An acyl carrier protein poses a problem of mixed chemistry. The site on this one, from a Gammaproteobacteria bacterium, combines exposed hydrophobic helical side chains with charged residues and open loop backbone. A binder has to cover the nonpolar surface without leaving polar groups short of partners. Here a 67-residue, three-helix minibinder was varied, with each variant compared with the best design so far, the parent sequence. All structures and outcomes came from computational prediction and assessment of the interface, not from measurement.

Target sequence: MSQQIEDYIVTHIAERRGIAEGEVDRQADMFENGYIDSLAVFNMILLLEERFGVRLTEQTLVDPSIYTVHGLAATIGRQIAGT

Starting binder: SPLTQDEFEQFMERWFSLPEEERAALLEQNRERLKEAFKVEGNEDEAADRAVDRFGELLEEMAEAMQ

The two are predicted to dock like this:
């Protein structure tokens, strides 16, 4: 499940940045690598909520683990599993 | 024209500086530019209004948590 979520996020980043999916480092901080800015983060969250049927909270947004592709996908996966 | 990243940050600063009863008006003043910005980032036309509505809900939750 979380791997499917990772793949969705990577595809989105690759399309928005015009880079190959293999160039996206899933473990690196997305801001430091220039994959995403604050406006794009909020849009990504909204897309993930719609795509995966979850509703993220402020508590999730302050969790530093969501600032990597891997960490964000794991967070979404845990919410799906807990439903 | 869509909001730039700098304008988005100014919007966010303004949002958290306003009393609760004024926040809905600020969101509505910026709705079309927010919709355009989200569409540039890959959101669908049909979902753009829902995205802005949800974004507003998320901001309200963040503001409550900061109290």
């Amino acid at each position: 499940m979380s791997q499917q979520i990772e793949d969705y996020i990577v595809t989105h980043i690759a399309e928005r940045r015009g880079i190959a999916e293999g160039e996206v480092d899933r473990q690196a901080d997305m801001f430091e690598n220039g994959y995403i800015d604050s406006l794009a983060v909020f849009n990504m969250i909204l897309l993930l909520e719609e795509r995966f049927g979850v509703r993220l909270t402020e508590q999730t947004l302050v969790d530093p683990s969501i600032y990597t592709v891997h960490g964000l996908a794991a967070t979404i996966g845990r919410q799906i599993a807990g439903t | 024209s869509p909001l730039t990243q700098d304008e988005f940050e100014q919007f966010m600063e303004r949002w958290f500086s306003l009393p609760e009863e004024e926040r809905a008006a600020l969101l509505e003043q910026n709705r079309e530019r927010l919709k355009e910005a989200f569409k540039v980032e890959g959101n669908e036309d049909e979902a753009a209004d829902r995205a802005v509505d949800r974004f507003g809900e998320l901001l309200e939750e963040m503001a409550e948590a900061m109290q």

Mutations always refer to the binder, and target residues are identified as such.

## Variant 1

Arg54Trp + Glu61Asn was predicted to be strongly deleterious. In the parent, binder Arg54 lay against target Leu46 and Arg55, formed a salt bridge with target Glu49 and hydrogen-bonded to the target's Leu56 backbone. Binder Glu61 only grazed the surface. The variant could not be placed reliably, perhaps because tryptophan lacks arginine's charge and flexibility.

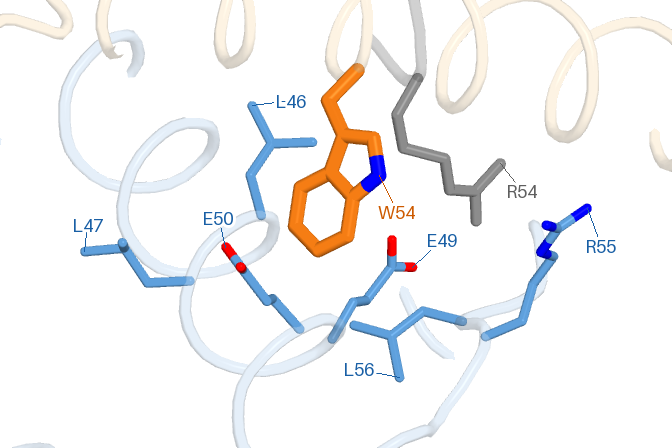
Arg54Trp near target Leu46, Glu49, Arg55 and Leu56, with the old side chain gray, the new one orange and target residues blue. Here and below, any dashes link polar atoms that lie close in one sampled model; some don't hold up in repeat predictions, and the text doesn't count them.

## Variant 2

Gln5Asn + Met62Phe gave a predicted gain and became the parent sequence. The shorter amide at binder position 5 hydrogen-bonded to the backbone of both target Ser38 and Leu39, while binder Glu9 took up a hydrogen bond to Ser38. Binder Met62 had touched target Phe42, whereas phenylalanine reached target Glu58, Leu61 and Val62. Either the backbone pairing or the broader nonpolar contact could have been responsible.

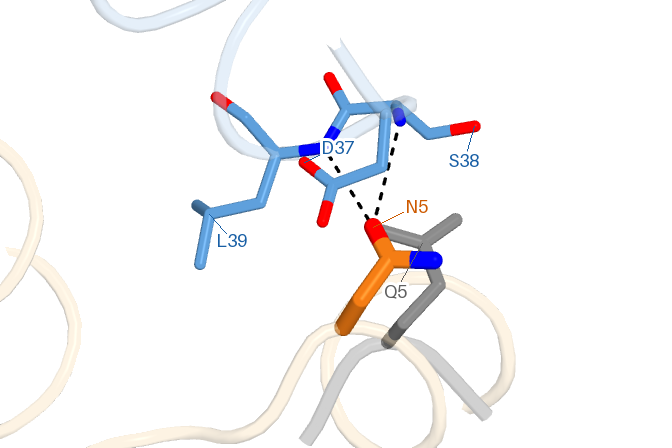
Gln5Asn beside target Asp37, Ser38 and Leu39.

## Variant 3

Phe38Glu + Leu58Phe + Glu61Val was heavily disfavored by the calculation, and no dependable binding geometry emerged. Binder Phe38 had covered target Leu39, Phe42, Asn43 and Leu46, a largely nonpolar patch where burying a carboxylate would be costly. The other mutations enlarged the binder residue touching target Leu61 and removed a hydrogen-bond partner for the target's Glu58 backbone.

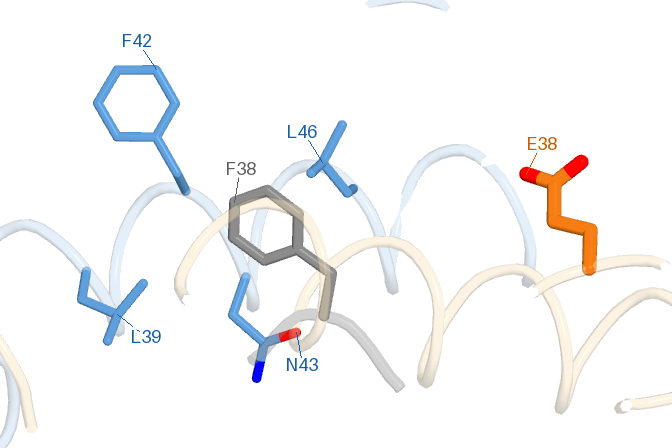
Phe38Glu laid onto the parent's pose, with target Leu39, Phe42, Asn43 and Leu46.

## Variant 4

Phe8Asn + Phe55Leu was predicted to diminish binding. Both binder rings had touched target Phe42, and neither replacement did. Binder Asn8 hydrogen-bonded to target Asp37, and binder Leu55 turned to target Leu39 and Leu46. The binder shifted, and its Asn5 lost its backbone hydrogen bonds, suggesting that the rings helped hold it in register.

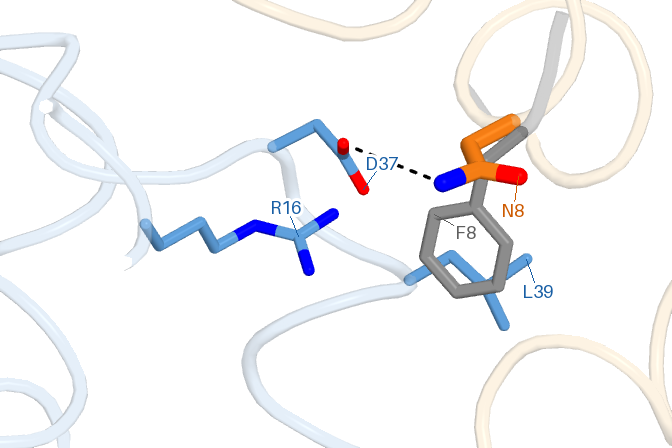
Phe8Asn near target Arg16, Asp37 and Leu39, with the old binder laid onto the new pose.

## Variant 5

Asn5Asp + Phe62Met was less likely to bind, by the model. Aspartate has asparagine's shape but no side-chain hydrogen-bond donor. It lost the bonds to the target backbone and put negative charge beside target Asp37. The methionine touched target Phe42, Glu58 and Leu61 but missed Val62, so both changes may have contributed.

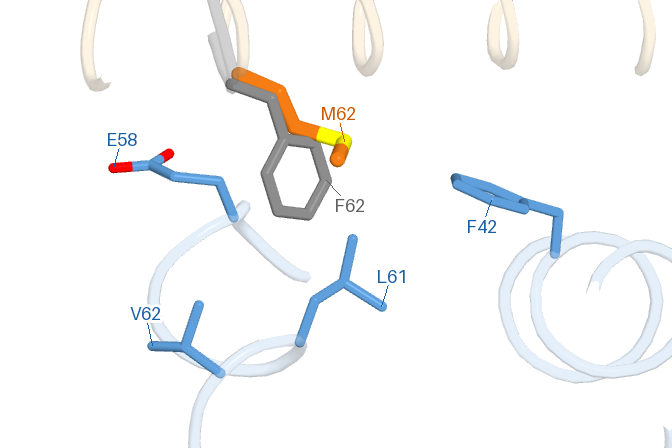
Phe62Met among target Phe42, Glu58, Leu61 and Val62.

## Variant 6

A large predicted loss followed Arg54Ser + Glu57Leu. The serine scarcely reached target Leu46 and gave up the arginine's links to target Glu49 and the Leu56 backbone. The leucine could not replace binder Glu57's salt bridge with target Arg55. A new salt bridge between binder Glu41 and target Arg16 evidently did not compensate.

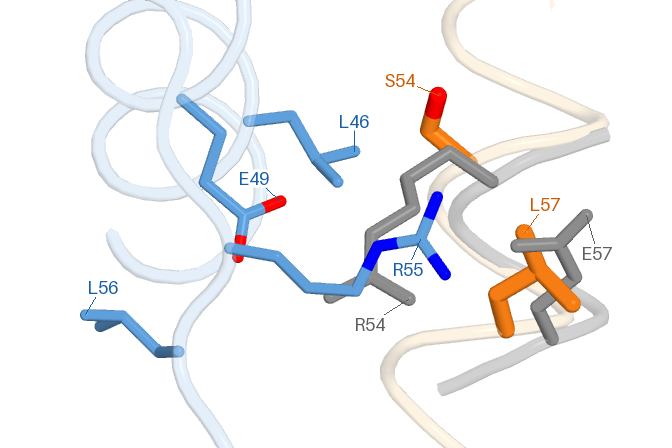
Arg54Ser + Glu57Leu facing target Leu46, Glu49, Arg55 and Leu56.

## Variant 7

Phe8Tyr + Arg54Leu + Glu61Met was predicted to be highly deleterious, and its placement on the target was uncertain. Leucine could imitate the nonpolar stem of binder Arg54 but not its charged tip. The variant also added a hydroxyl to a ring that had touched target Leu39 and Phe42, and removed binder Glu61's polar group.

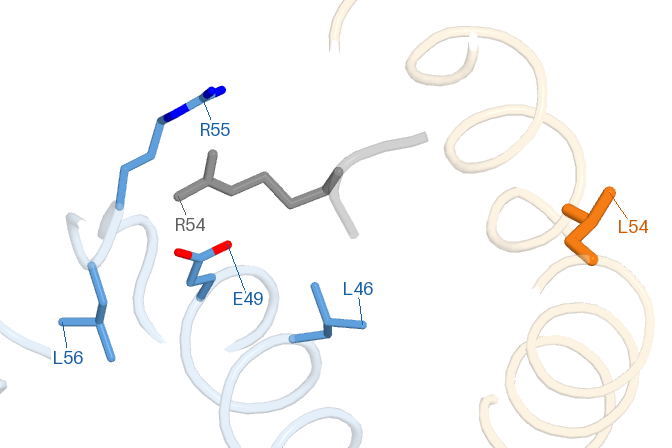
Arg54Leu laid onto the parent's pose, with target Leu46, Glu49, Arg55 and Leu56.

## Variant 8

Leu3Met + Trp15Phe + Asn43Thr was favored by the calculation, and all three mutations were carried forward. Binder position 3 only brushed target Leu39 before and after, and the other two made no persistent contact. Elsewhere, binder Phe55 gained contact with target Leu46, and binder Leu59 and Phe62 with target Phe42. The benefit may have come indirectly, through a reseating of the third helix.

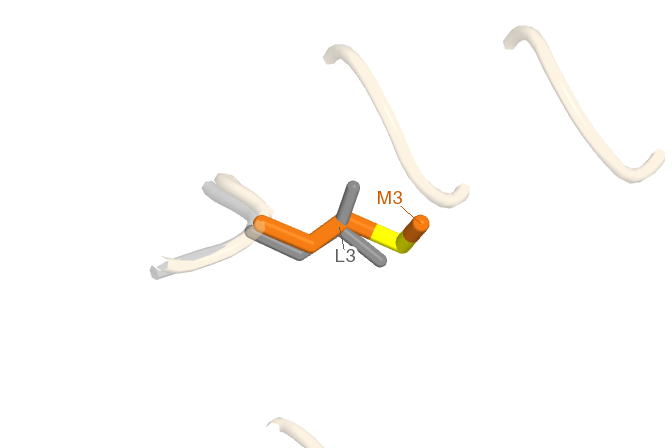
Leu3Met, with no target residue close enough to be drawn.

## Variant 9

Phe38Tyr + Leu59Phe was predicted to diminish binding sharply. The tyrosine kept contact with target Leu46 and reached Leu47, but left target Leu39 and Asn43. Binder position 59 touched target Phe42 with either side chain. The hydroxyl may have displaced the ring from its seat, although crowding by the new phenylalanine could not be excluded.

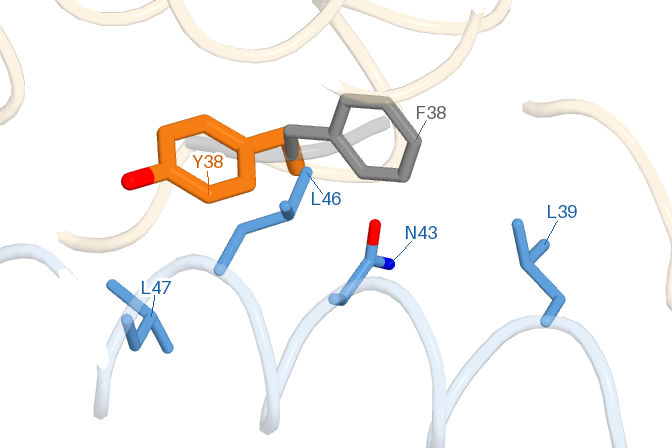
Phe38Tyr near target Leu39, Asn43, Leu46 and Leu47.

## Variant 10

Asn5Lys + Phe62Arg produced a steep predicted loss. Both new side chains were opposite in charge to nearby target acids, yet the lysine merely rested against target Asp37 and lost the backbone hydrogen bonds. The arginine did form a salt bridge with target Glu58, but abandoned target Phe42, Leu61 and Val62. An ion pair apparently could not repay those losses.

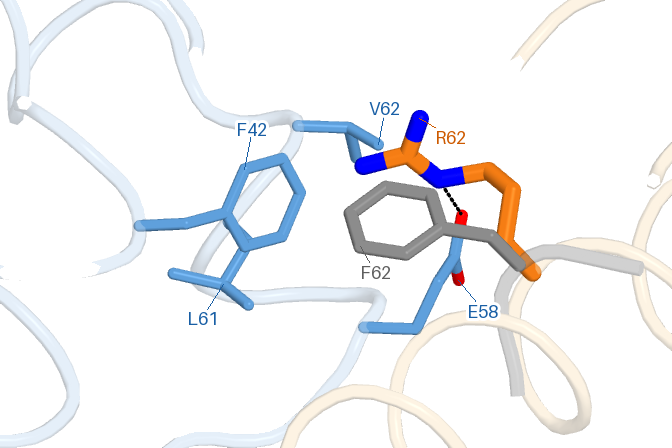
Phe62Arg near target Phe42, Glu58, Leu61 and Val62.

## Variant 11

The calculation disfavored Phe55Val + Glu57Gln + Glu61Asp. The valine still touched target Phe42 and Leu46, but the neutral glutamine lost the salt bridge to target Arg55. The aspartate exchanged a hydrogen bond to the target's Glu58 backbone for proximity to that residue's negative charge. Poorer electrostatics offered a plausible explanation.

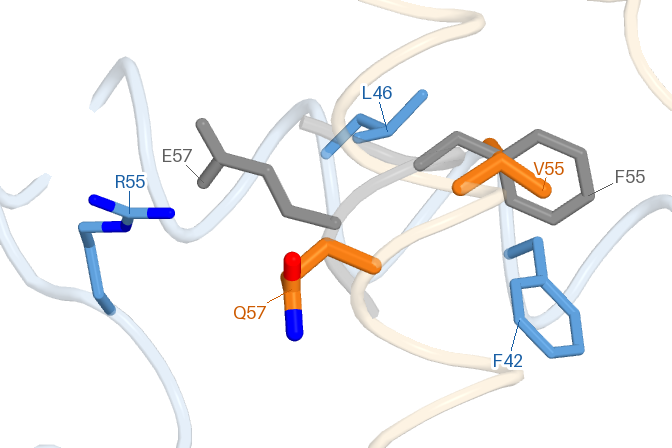
Phe55Val + Glu57Gln with target Phe42, Leu46 and Arg55.

## Variant 12

Phe38Leu + Arg50Tyr + Arg54Leu was far less likely to bind, by the model, which found no convincing arrangement for the pair. The two binder arginines had formed salt bridges with target Glu50 and Glu49, respectively. Removing both presumably left this acidic edge without partners, while leucine offered the nonpolar patch less surface than phenylalanine.

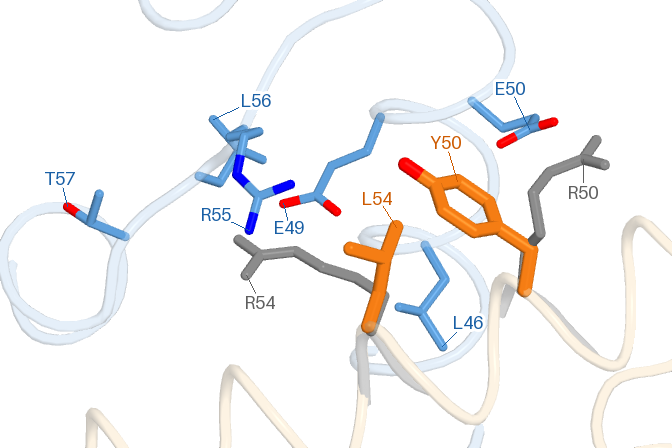
Arg54Leu + Arg50Tyr laid onto the parent's pose, with target Leu46, Glu49, Glu50 and Arg55.

## Variant 13

Phe16Leu + Phe62Met was predicted to be deleterious. Binder position 16 had no lasting target contact in either form. The methionine retained only target Glu58, losing Phe42, Leu61 and Val62, and binder Phe55 and Leu59 also lost nonpolar contacts. The ring at position 62 therefore seemed to fill this end of the site better.

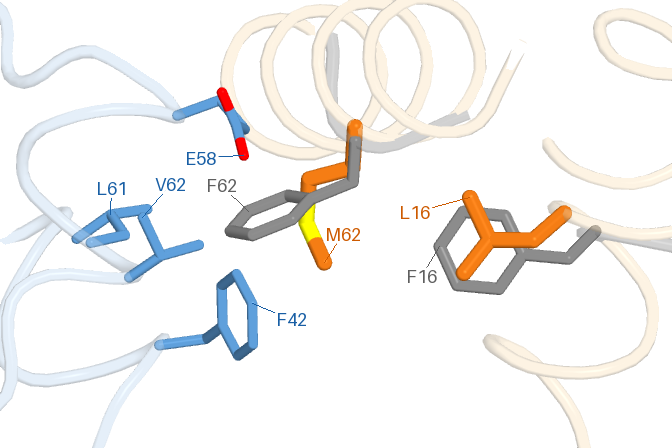
Phe62Met + Phe16Leu, with target Phe42, Glu58, Leu61 and Val62.

## Variant 14

Met3Phe + Arg54Tyr brought a severe predicted loss, with no trustworthy model of the complex. Binder Met3 had been marginal to the interface, so suspicion fell mainly on position 54. Tyrosine can donate a hydrogen bond but cannot supply a positive charge for target Glu49.

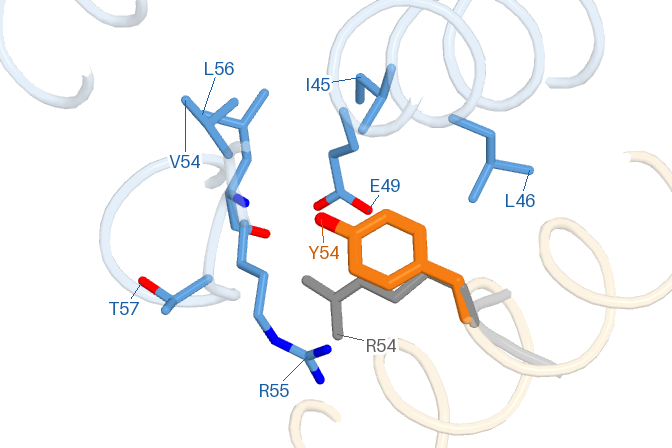
Arg54Tyr laid onto the parent's pose, with target Leu46, Glu49, Arg55 and Leu56.

## Variant 15

Glu41His + Ala65Val was predicted to be roughly neutral, and the parent was retained. The histidine touched target Leu39, Ala40 and Asn43, where the glutamate had made no consistent contact. The valine, like alanine, met target Glu58. Contacts with target Leu46, Leu47 and Glu49 were lost elsewhere, perhaps cancelling the additions.

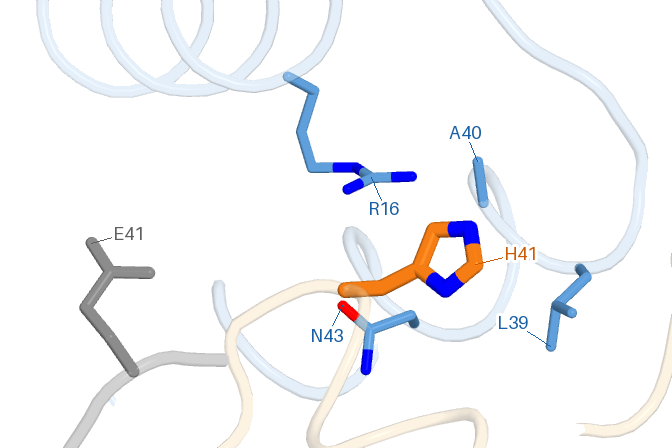
Glu41His near target Arg16, Leu39, Ala40 and Asn43, with the old binder laid onto the new pose.

## Variant 16

Phe16Leu + Asn30Tyr + Glu32Gln was predicted to boost binding and became the parent sequence. None of these positions engaged the target steadily, before or after. The backbone of binder Val40 gained a hydrogen bond to target Arg16, and binder Glu41 settled against target Ala40 and Asn43, while some nonpolar contacts disappeared. These exchanges did not clearly explain the gain. The reappearance of Phe16Leu did strengthen the suspicion that Phe62Met had caused the loss in variant 13.

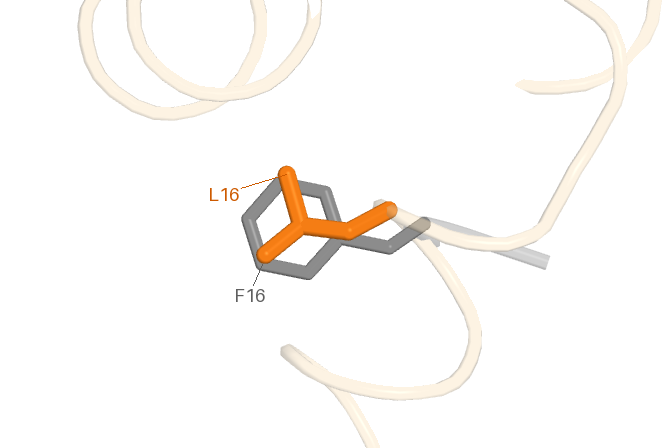
Phe16Leu, with no target residue near enough to be drawn.

## Variant 17

Asn5Leu + Glu9Gln was strongly disfavored by the calculation, which could not position the binder with confidence. Binder Asn5 had hydrogen-bonded to the backbone of target Ser38 and Leu39, and binder Glu9 to Ser38. Leucine resembles asparagine in size but cannot make such bonds, and neutralizing the glutamate may have weakened this polar cluster further.

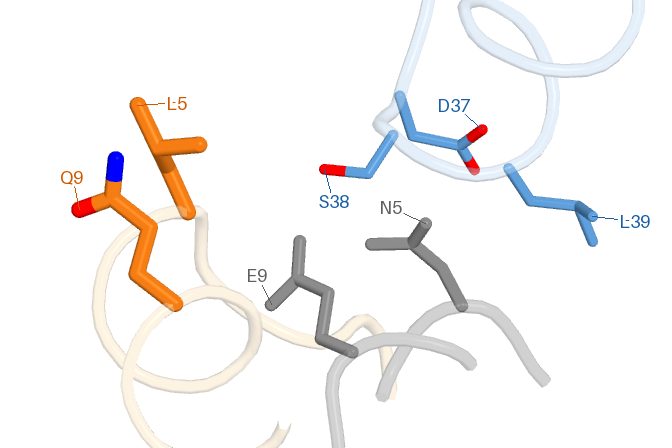
Asn5Leu + Glu9Gln laid onto the parent's pose, with target Asp37, Ser38 and Leu39.

## Variant 18

The predicted loss for Asn5Glu + Phe38Met + Phe55Leu was large. The glutamate hydrogen-bonded to target Ser38, but lost the Leu39 backbone and brought like charge near target Asp37. The methionine touched only target Asn43, losing Leu39 and Leu46, while the leucine kept target Phe42. Repulsion and reduced nonpolar coverage probably acted together.

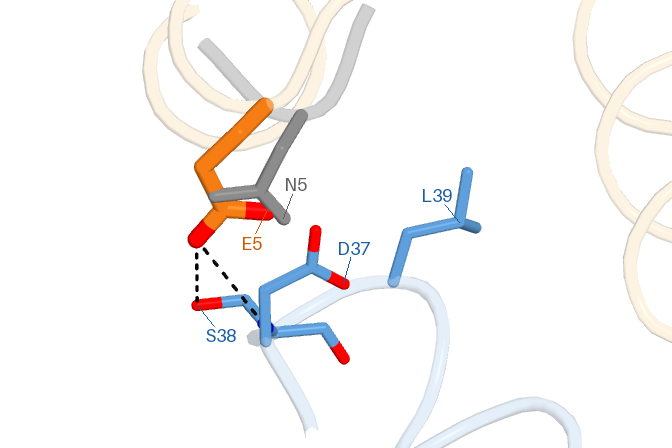
Asn5Glu beside target Asp37, Ser38 and Leu39.

## Variant 19

Ala37Leu + Thr43Trp + Arg50Asn was predicted to diminish binding greatly. The leucine preserved contact with target Leu39, and the tryptophan kept a hydrogen bond to target Asn43 while reaching target Leu46 and Leu47. However, the salt bridge to target Glu50 vanished, as did binder Asn5's backbone hydrogen bonds. The added bulk may have pushed the binder out of register.

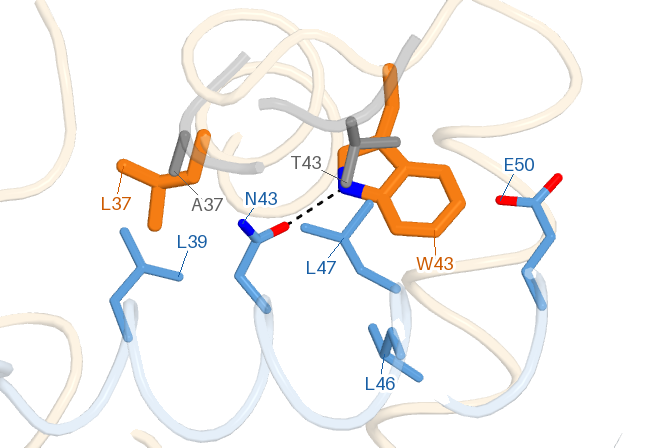
Thr43Trp + Ala37Leu near target Leu39, Asn43, Leu46, Leu47 and Glu50.

## What the predictions favored

The best design was variant 16, carrying Leu3Met + Gln5Asn + Trp15Phe + Phe16Leu + Asn30Tyr + Glu32Gln + Asn43Thr + Met62Phe. Its interface was confidently modelled, and its predicted binding was far better than that of the starting design.

Final binder: SPMTNDEFEQFMERFLSLPEEERAALLEQYRQRLKEAFKVEGTEDEAADRAVDRFGELLEEFAEAMQ

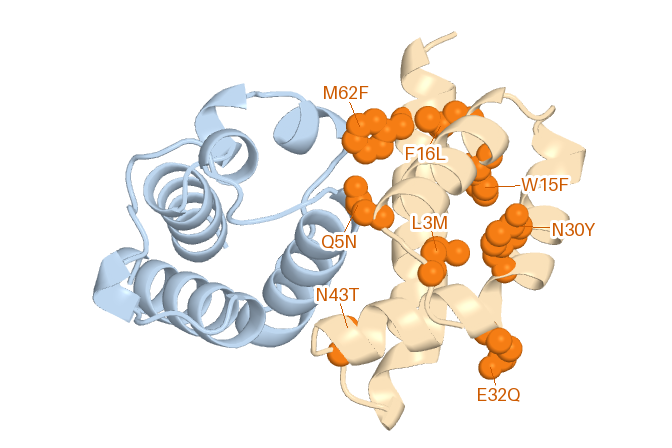
The final complex, with the target pale blue, the binder pale orange and side chains that differ from the start as orange spheres.

Because mutations came in groups, preferences at single positions remained inferences. Across the nonpolar center, the predictions favored phenylalanines: binder Phe8 and Phe55 against target Phe42, binder Phe38 over target Leu39 and Leu46, and binder Phe62 against target Leu61 and Val62.

At the edges, they favored precisely placed polar groups. Binder Asn5 supplied a short, neutral amide for the backbone of target Ser38 and Leu39, supported by binder Glu9. Binder Arg54 combined nonpolar contact, a salt bridge to target Glu49 and a backbone hydrogen bond, and every variant lacking it suffered a large predicted loss. Binder Arg50 and Glu57 complemented target Glu50 and Arg55.

The calculations argued against acidic side chains at binder position 5, beside target Asp37, against shrinking the central rings or making them polar, and against trading the binder's salt bridges for hydrophobic bulk.